# Mutations in a nanobody designed against RodA

The target is rod shape-determining protein RodA from Kingella kingae, possibly a single domain of it: MNFEEMRLSTGLTIDAHNSQQIEISGKIYEFPVYLGDEVCPVAYQTEQEITLNDVQAAFEQGANVLLIGTGEKQRFVSPKLVAQAASLGVGLECMTTAAACRTYMLLRSEGRKVCAWLW

The starting nanobody, numbered sequentially along the chain, is: QVQLQESGGGLVQPGGSLTLSCAASGYLFDISLMGWFRQAPGKENEGVAAIGRSSGGTTYADSVKGRFTISRDNAKDTVYLRMNSLKPEDTAIYYCASAYGSVFSRGFMDYWGQGTQVTVSS

Backbone model:
Amino acid sequence: MNFEEMRLSTGLTIDAHNSQQIEISGKIYEFPVYLGDEVCPVAYQTEQEITLNDVQAAFEQGANVLLIGTGEKQRFVSPKLVAQAASLGVGLECMTTAAACRTYMLLRSEGRKVCAWLW
Amino acid sequence: QVQLQESGGGLVQPGGSLTLSCAASGYLFDISLMGWFRQAPGKENEGVAAIGRSSGGTTYADSVKGRFTISRDNAKDTVYLRMNSLKPEDTAIYYCASAYGSVFSRGFMDYWGQGTQVTVSS
């Protein structure tokens, strides 16, 4: 056991994923999911439905970086939403889901509080 | 304010069907999600199904996939849960819930209905 693995094991750990499913801390989930304090289902078809209320809820959990994994191709949310998140001190970042998974784990290994929506 | 009124519960035999309705009223402009939770005796409240109000994206608990269908009628501000192939373990109080955000979890719901009883027994 090393301290990096121990630190990751006290929170959500992304173990694997494919286009339909993601394994998090030993459990299999179907996209889309929200990664906050725990893994939650999301009833939106795409990231385009994310609202400021969603951003505020994640900010209240202590995250100042929010990742949006948009599936196999990168898509973008409205610039207005990004600006509104920034005014709260929150970085809202869109990328492919694969990139979001890698970025999530990197930020977690650095001790950062990060939340994510993944499609 | 948002008010949620469930209806359609009752007693049904195993293998039977019921459709629950949840009529929403009040200021609905920012409501993004509506869904159903249930609580069986001695068990924790669990999510059953949810639908996004804009695009109609849905999610279902594994235990009900293929048997339950959530749908909506935005003109009536009503969501429906069609429950087919009912089993005794589906016996519970079913609650309608709504939220301003995307996340279908008990702690993220902003409004709750009063519940409707579904009993599946012979």
């Amino acid at each position: 056991m090393n301290f990096e693995e121990m630190r990751l094991s006290t929170g959500l750990t992304i173990d694997a994923h494919n286009s339909q499913q993601i394994e998090i801390s030993g459990k299999i989930y179907e996209f889309p999911v929200y990664l906050g304090d725990e893994v939650c289902p999301v009833a939106y078809q795409t990231e385009q439905e994310i609202t400021l209320n969603d951003v505020q809820a994640a900010f209240e959990q202590g995250a100042n970086v929010l990742l949006i994994g948009t599936g196999e191709k990168q898509r973008f949310v409205s610039p207005k939403l990004v600006a509104q998140a920034a005014s709260l001190g929150v970085g809202l970042e869109c990328m492919t889901t694969a990139a979001a998974c890698r970025t999530y784990m990197l930020l977690r290994s650095e001790g950062r509080k990060v939340c994510a929506w993944l499609w | 304010q948002v008010q949620l009124q469930e209806s359609g519960g009752g007693l049904v035999q195993p293998g039977g069907s019921l459709t629950l309705s949840c009529a929403a009223s009040g200021y609905l402009f920012d409501i993004s999600l509506m869904g159903w939770f249930r609580q069986a005796p001695g068990k924790e409240n669990e999510g059953v199904a949810a639908i996004g109000r804009s695009s109609g994206g849905t999610t279902y608990a594994d235990s009900v996939k293929g048997r339950f269908t959530i749908s909506r009628d935005n003109a009536k501000d009503t969501v429906y849960l069609r429950m087919n192939s009912l089993k005794p373990e589906d016996t519970a109080i079913y609650y309608c819930a709504s939220a301003y955000g995307s996340v279908f979890s008990r702690g993220f719901m902003d409004y709750w209905g009063q519940g409707t009883q579904v009993t599946v027994s012979s």

All structures and binding effects here are model predictions, and experiments might show something different.

## CDR3 and neighboring loops around target Tyr44 and Asp54

The first mutant combines Ser32→Leu in the binder's CDR1 with Tyr100→Leu and Ser102→Gln in CDR3. In the parent sequence, meaning the best design so far, Ser32 rests against target Tyr44 and Tyr100 against target Asn53, while Ser102 hydrogen-bonds to target Ala43, Tyr44, Asp54 and Trp117. Predicted affinity is far lower. The complex cannot be modelled reliably, and no single mutation can be blamed.

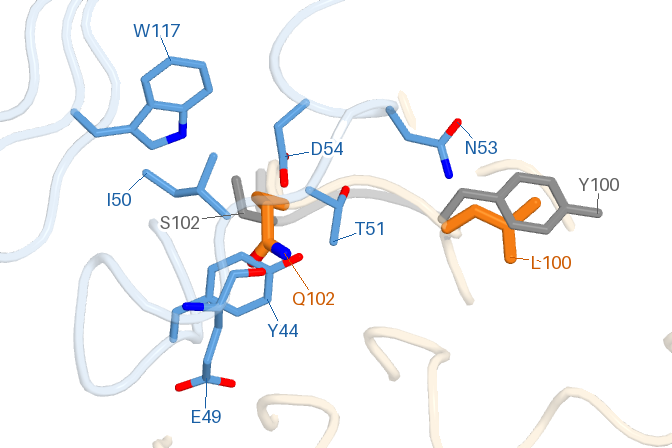
Ser102→Gln and Tyr100→Leu are overlaid on the parent pose near target Tyr44, Asn53 and Asp54, with old side chains gray, new ones orange and target residues blue. Each close-up shows one of several predicted models, with close polar atoms joined by dashes; the text follows the consensus of the predictions, so the two can differ.

Ser32→Asn, Ser54→Ile and Ser102→Leu again replace the serines beside target Tyr44, along with a CDR2 serine that grazes target Glu49. Computed binding goes down sharply. The binding geometry is uncertain, leaving the cause unresolved.

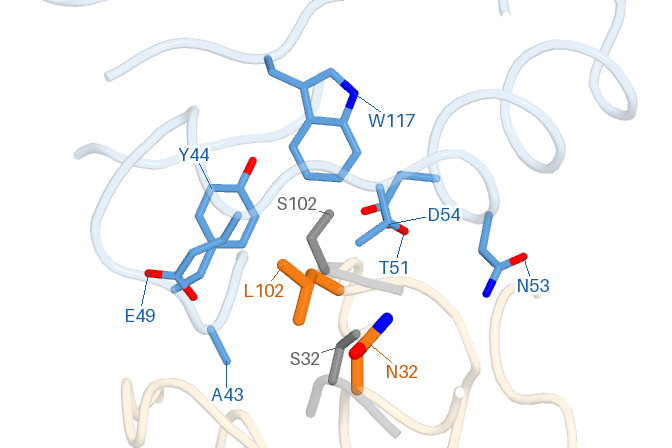
Ser102→Leu and Ser32→Asn are shown with target Ala43, Tyr44, Asp54 and Trp117.

The next mutant carries Ser32→Val, Gly101→Phe and Ser105→Trp. Ser32 touches target Tyr44, Gly101 lightly brushes target Tyr44 and Asp54, and Ser105 lies against target Cys40. The result is a large predicted loss, with no dependable structure. Added bulk may be responsible, though at which position is unclear.

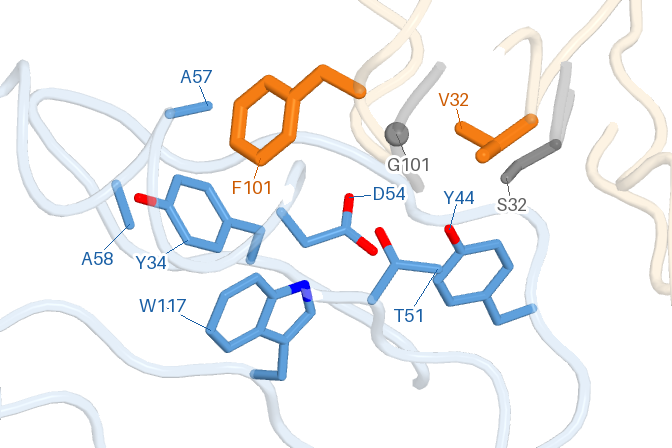
Gly101→Phe and Ser32→Val are shown with target Tyr34, Tyr44 and Asp54.

Gly101→Lys changes only the glycine near target Tyr44 and Asp54. It is predicted to weaken binding greatly, and the binder has no settled placement. Although lysine could in principle pair with the aspartate, its long side chain may not fit.

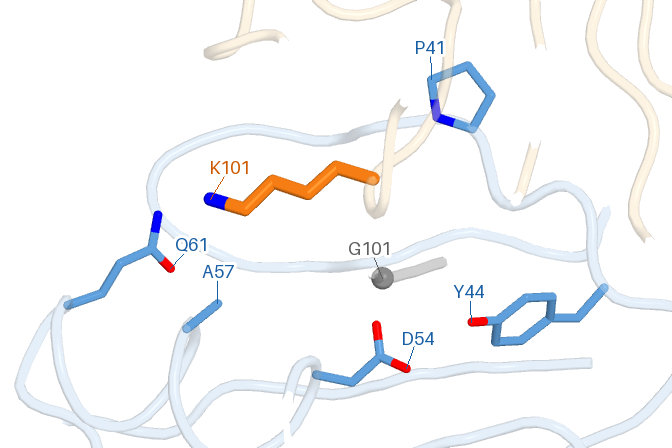
Gly101→Lys is overlaid on the parent pose near target Tyr44, Asp54 and Ala57.

Ser102→Gln, now alone, replaces the serine whose side chain hydrogen-bonds to target Asp54 and Trp117. Predicted affinity is much lower. New contacts cannot be assigned, but glutamine probably needs more room than is available where the binder's backbone meets target Ala43.

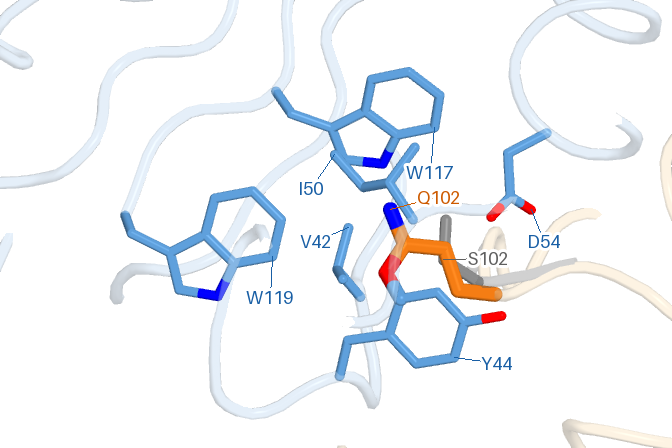
Ser102→Gln is shown with target Tyr44, Asp54 and Trp117.

Phe108→Gly removes a binder ring that lies against target Tyr34 and Ala57. This mutant is far inferior by the score and yields no trustworthy complex. Lost hydrophobic contact and a more flexible loop are both plausible causes.

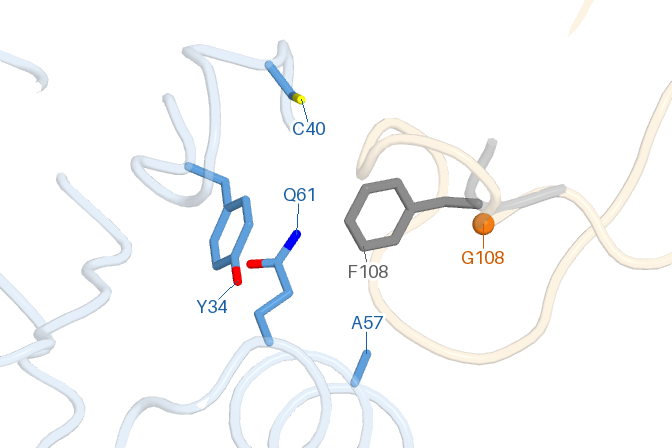
Phe108→Gly is overlaid on the parent pose near target Tyr34 and Ala57.

Ser32→Arg, Gly52→Arg and Ser102→Thr come together. Both serines contact target Tyr44, and the backbones of Gly52 and Ser102 hydrogen-bond to that of target Ala43. Computed binding falls steeply. All the replacements are larger, which suggests crowding, but there is no reliable structure to confirm it.

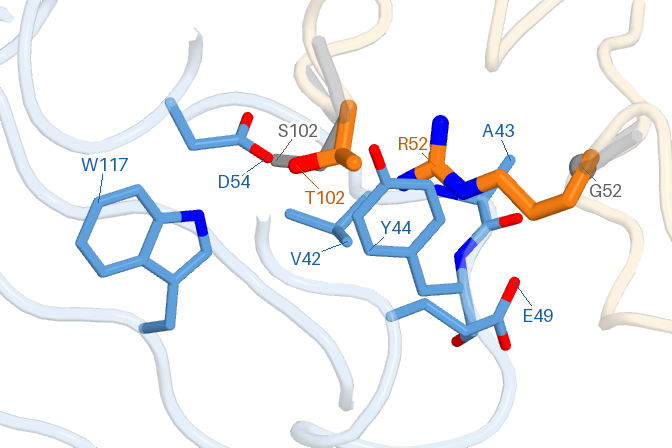
Ser102→Thr and Gly52→Arg are overlaid on the parent pose near target Ala43, Tyr44 and Glu49.

Gly101→Trp puts a broad ring where the binder only skims target Tyr44 and Asp54. A large predicted loss follows, and the binder's position is uncertain. Like lysine, tryptophan may exceed the available space.

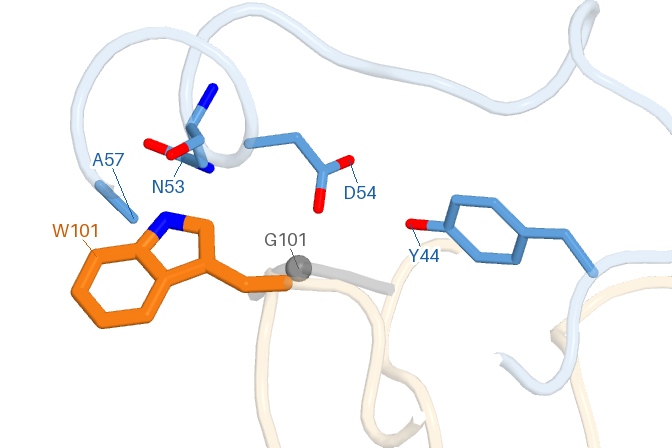
Gly101→Trp is overlaid on the parent pose near target Tyr44, Asn53 and Asp54.

Gly101→Val gives the same lightly engaged position a short, branched side chain. It is predicted to strengthen binding greatly, and this mutant becomes the parent sequence. Val101 nestles against target Asn53 and Asp54, and binder Ser105 gains a hydrogen bond to target Glu38. Binder Ser32 and Leu33 lose their packing against target Tyr44 and Ala43, respectively, and Gly52 loses its backbone bond to the latter. Valine seems to fill a space too small for the longer or aromatic residues.

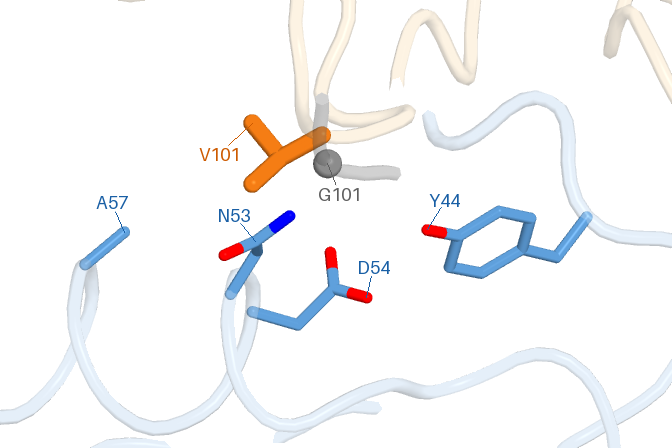
Gly101→Val is shown with target Tyr44, Asn53, Asp54 and Ala57.

## CDR3 along the target stretch from Tyr34 to Tyr44

Val103→Ile enlarges a binder residue in contact with target Tyr34 and Cys40. Predicted affinity is lower, and the mutation is not kept. Ile103 retains those neighbors and reaches target Trp117, while binder Tyr100 gains contact with target Asn53 and Ser102 a backbone hydrogen bond to target Asp54. These added contacts do not explain the loss.

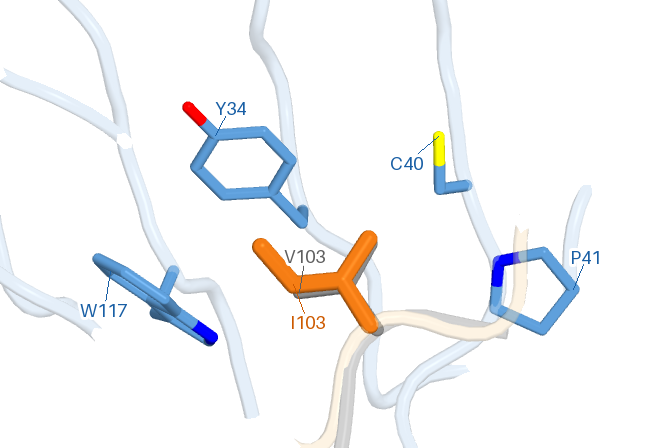
Val103→Ile is shown with target Tyr34, Cys40 and Trp117.

Val103→Ile next appears with Ile51→Leu and Gly107→Arg. In the parent sequence, Val103 meets target Tyr34 and Cys40, Ile51 just reaches target Ala43, and Gly107 has no steady partner. Computed binding goes up, and all three mutations are carried forward. Arg107 forms a salt bridge with target Asp37, positions 51 and 103 keep their contacts, and binder Ser32 loses a hydrogen bond to target Tyr44. The new charge pair is a plausible contributor, but no mutant isolates it.

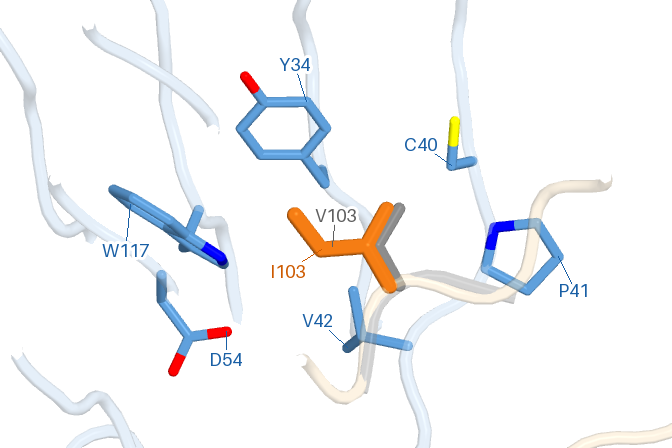
Val103→Ile is shown with target Tyr34, Cys40, Pro41 and Trp117.

Phe108→Ser exchanges the binder ring beside target Tyr34 and Ala57 for a small polar group. The mutant is far inferior by the score, with no well-defined complex. Together with the glycine result, this suggests a need for hydrophobic bulk here.

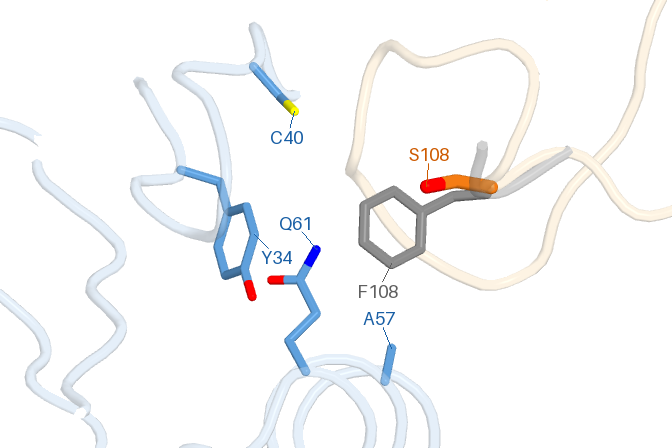
Phe108→Ser is overlaid on the parent pose near target Tyr34 and Ala57.

Another mutant joins Ser32→Asp, Ser102→Met and Phe104→His. Ser32 now only grazes target Tyr44, while Ser102 sits against target Ala43 and Tyr44 and Phe104 against target Pro41, both with backbone hydrogen bonds. Predicted affinity drops greatly, and no reliable arrangement emerges. Crowding at position 102 would fit the earlier results, although the other mutations may contribute.

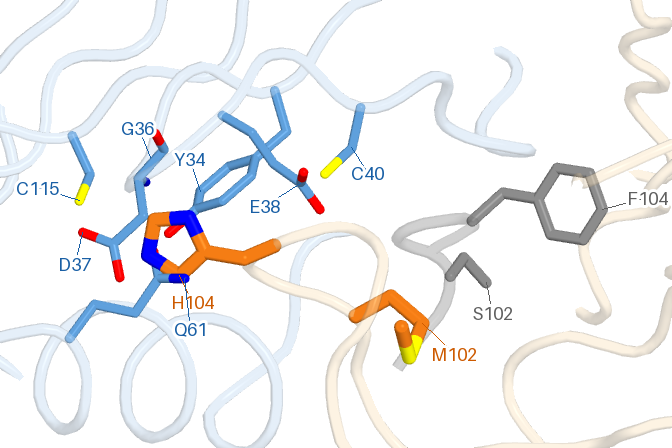
Ser102→Met and Phe104→His are overlaid on the parent pose, with target Tyr34, Asp37, Glu38 and Cys40.

Ser102→Gly removes the binder side chain next to target Ala43 and Tyr44. This brings a predicted gain and gives the new parent sequence. Gly102 keeps the backbone hydrogen bonds to both residues and adds one to target Asp54. Binder Ser32 regains its packing and hydrogen bond with target Tyr44, and Leu33 again meets target Ala43. Glycine probably lets the loop settle closer, implying that the backbone matters more here than the serine hydroxyl.

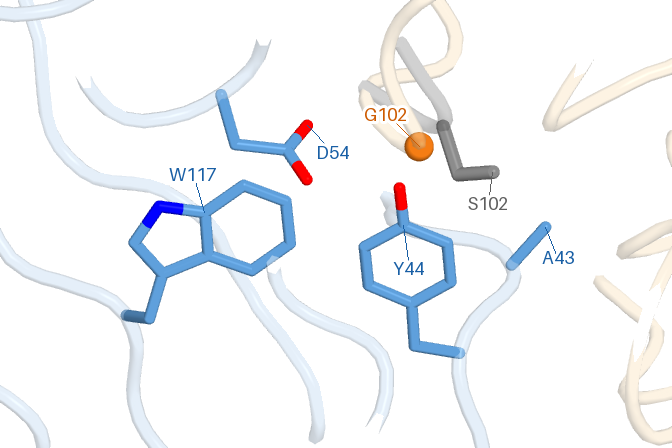
Ser102→Gly is shown with target Ala43, Tyr44, Asp54 and Trp117.

Ser105→Gly makes the same substitution where the binder touches target Cys40. It is predicted to weaken binding severely, leaving the geometry undetermined. The serine may supply useful contact or restrain the loop.

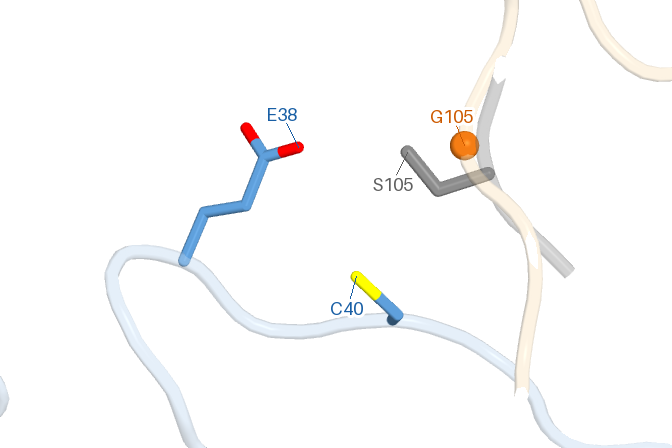
Ser105→Gly is overlaid on the parent pose near target Glu38 and Cys40.

Phe108→Leu replaces the binder ring, now resting against target Ala57, with an aliphatic group. Computed binding is essentially unchanged, and the parent sequence keeps phenylalanine. Leu108 makes only glancing contact with target Gln61. Since leucine is tolerated and glycine and serine are not, hydrophobic bulk may matter more than the particular contact with target Ala57.

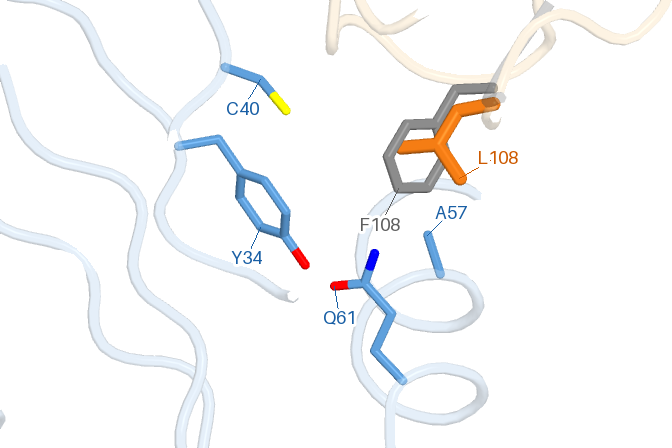
Phe108→Leu is shown with target Tyr34, Ala57 and Gln61.

## CDR2 beside target Ala43 and Glu49

Gly52→Tyr adds a ring at a binder position in marginal contact with target Ala43. The predicted loss is large. Tyr52 lies against target Ala43, Tyr44 and Glu49, but binder Ser32, Leu33 and Ser55 lose their packing with target Tyr44, Ala43 and Gln45, respectively. The ring appears to wedge the surfaces apart.

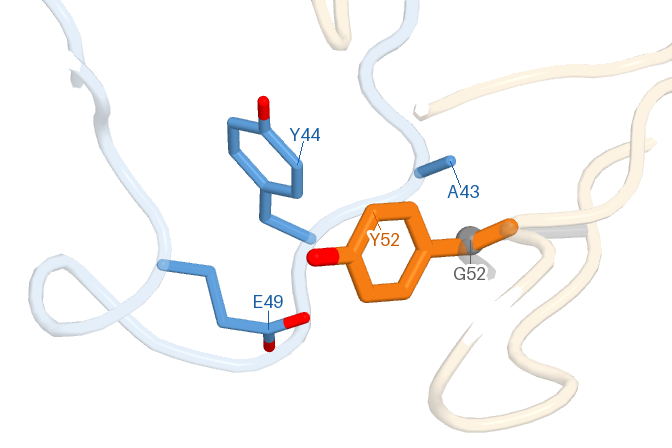
Gly52→Tyr is shown with target Ala43, Tyr44 and Glu49.

Gly52→Arg places a flexible, charged side chain at the same spot beside target Ala43. Predicted affinity is again far lower. Arg52 touches the same residues as tyrosine and forms a salt bridge with target Glu49, yet the same neighboring contacts disappear. The charge pair apparently cannot offset the added bulk.

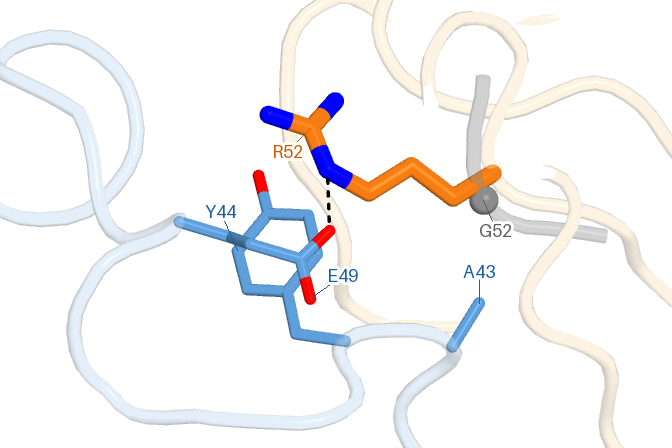
Gly52→Arg is shown with target Ala43, Tyr44 and Glu49.

## The interface as a whole

The best design carries Ile51→Leu, Gly101→Val, Ser102→Gly, Val103→Ile and Gly107→Arg. Its predicted affinity is far higher than that of the starting nanobody, and its interface is modelled with confidence.

Its sequence is: QVQLQESGGGLVQPGGSLTLSCAASGYLFDISLMGWFRQAPGKENEGVAALGRSSGGTTYADSVKGRFTISRDNAKDTVYLRMNSLKPEDTAIYYCASAYVGIFSRRFMDYWGQGTQVTVSS

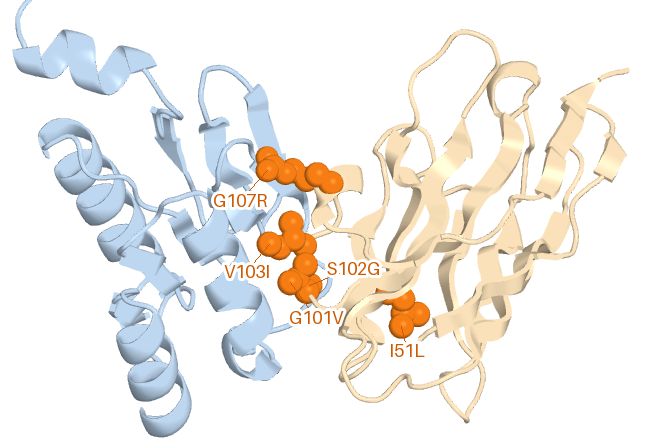
The final complex shows the target in pale blue and the binder in pale orange, with side chains that differ from the start as orange spheres.

The predictions favor a binder whose CDR3 backbone lies close to the target, with Gly102 hydrogen-bonded to target Ala43, Tyr44 and Asp54, and Phe104 to target Pro41. They favor compact valine at binder position 101, glycine at 102, serine at 105 and a sizeable hydrophobic residue, phenylalanine or leucine, at 108. A branched aliphatic residue at 103 covers target Tyr34 and Cys40, although isoleucine alone is a predicted loss relative to valine. Arg107 pairs with target Asp37, but its benefit is untested in isolation.

Around this core, the modelled interface retains binder Ser32 and Leu33 against target Tyr44 and Ala43, Ser55 against target Gln45 and Glu49, Thr59 against target Pro41, Lys65 paired with target Glu30, and Tyr100 against target Asn53. The predictions argue against bulky residues at binder position 52, long or aromatic ones at 101, side chains larger than serine at 102, glycine at 105, and glycine or serine at 108. Overall, they favor a close fit that preserves neighboring contacts over a large side chain that adds its own at their expense.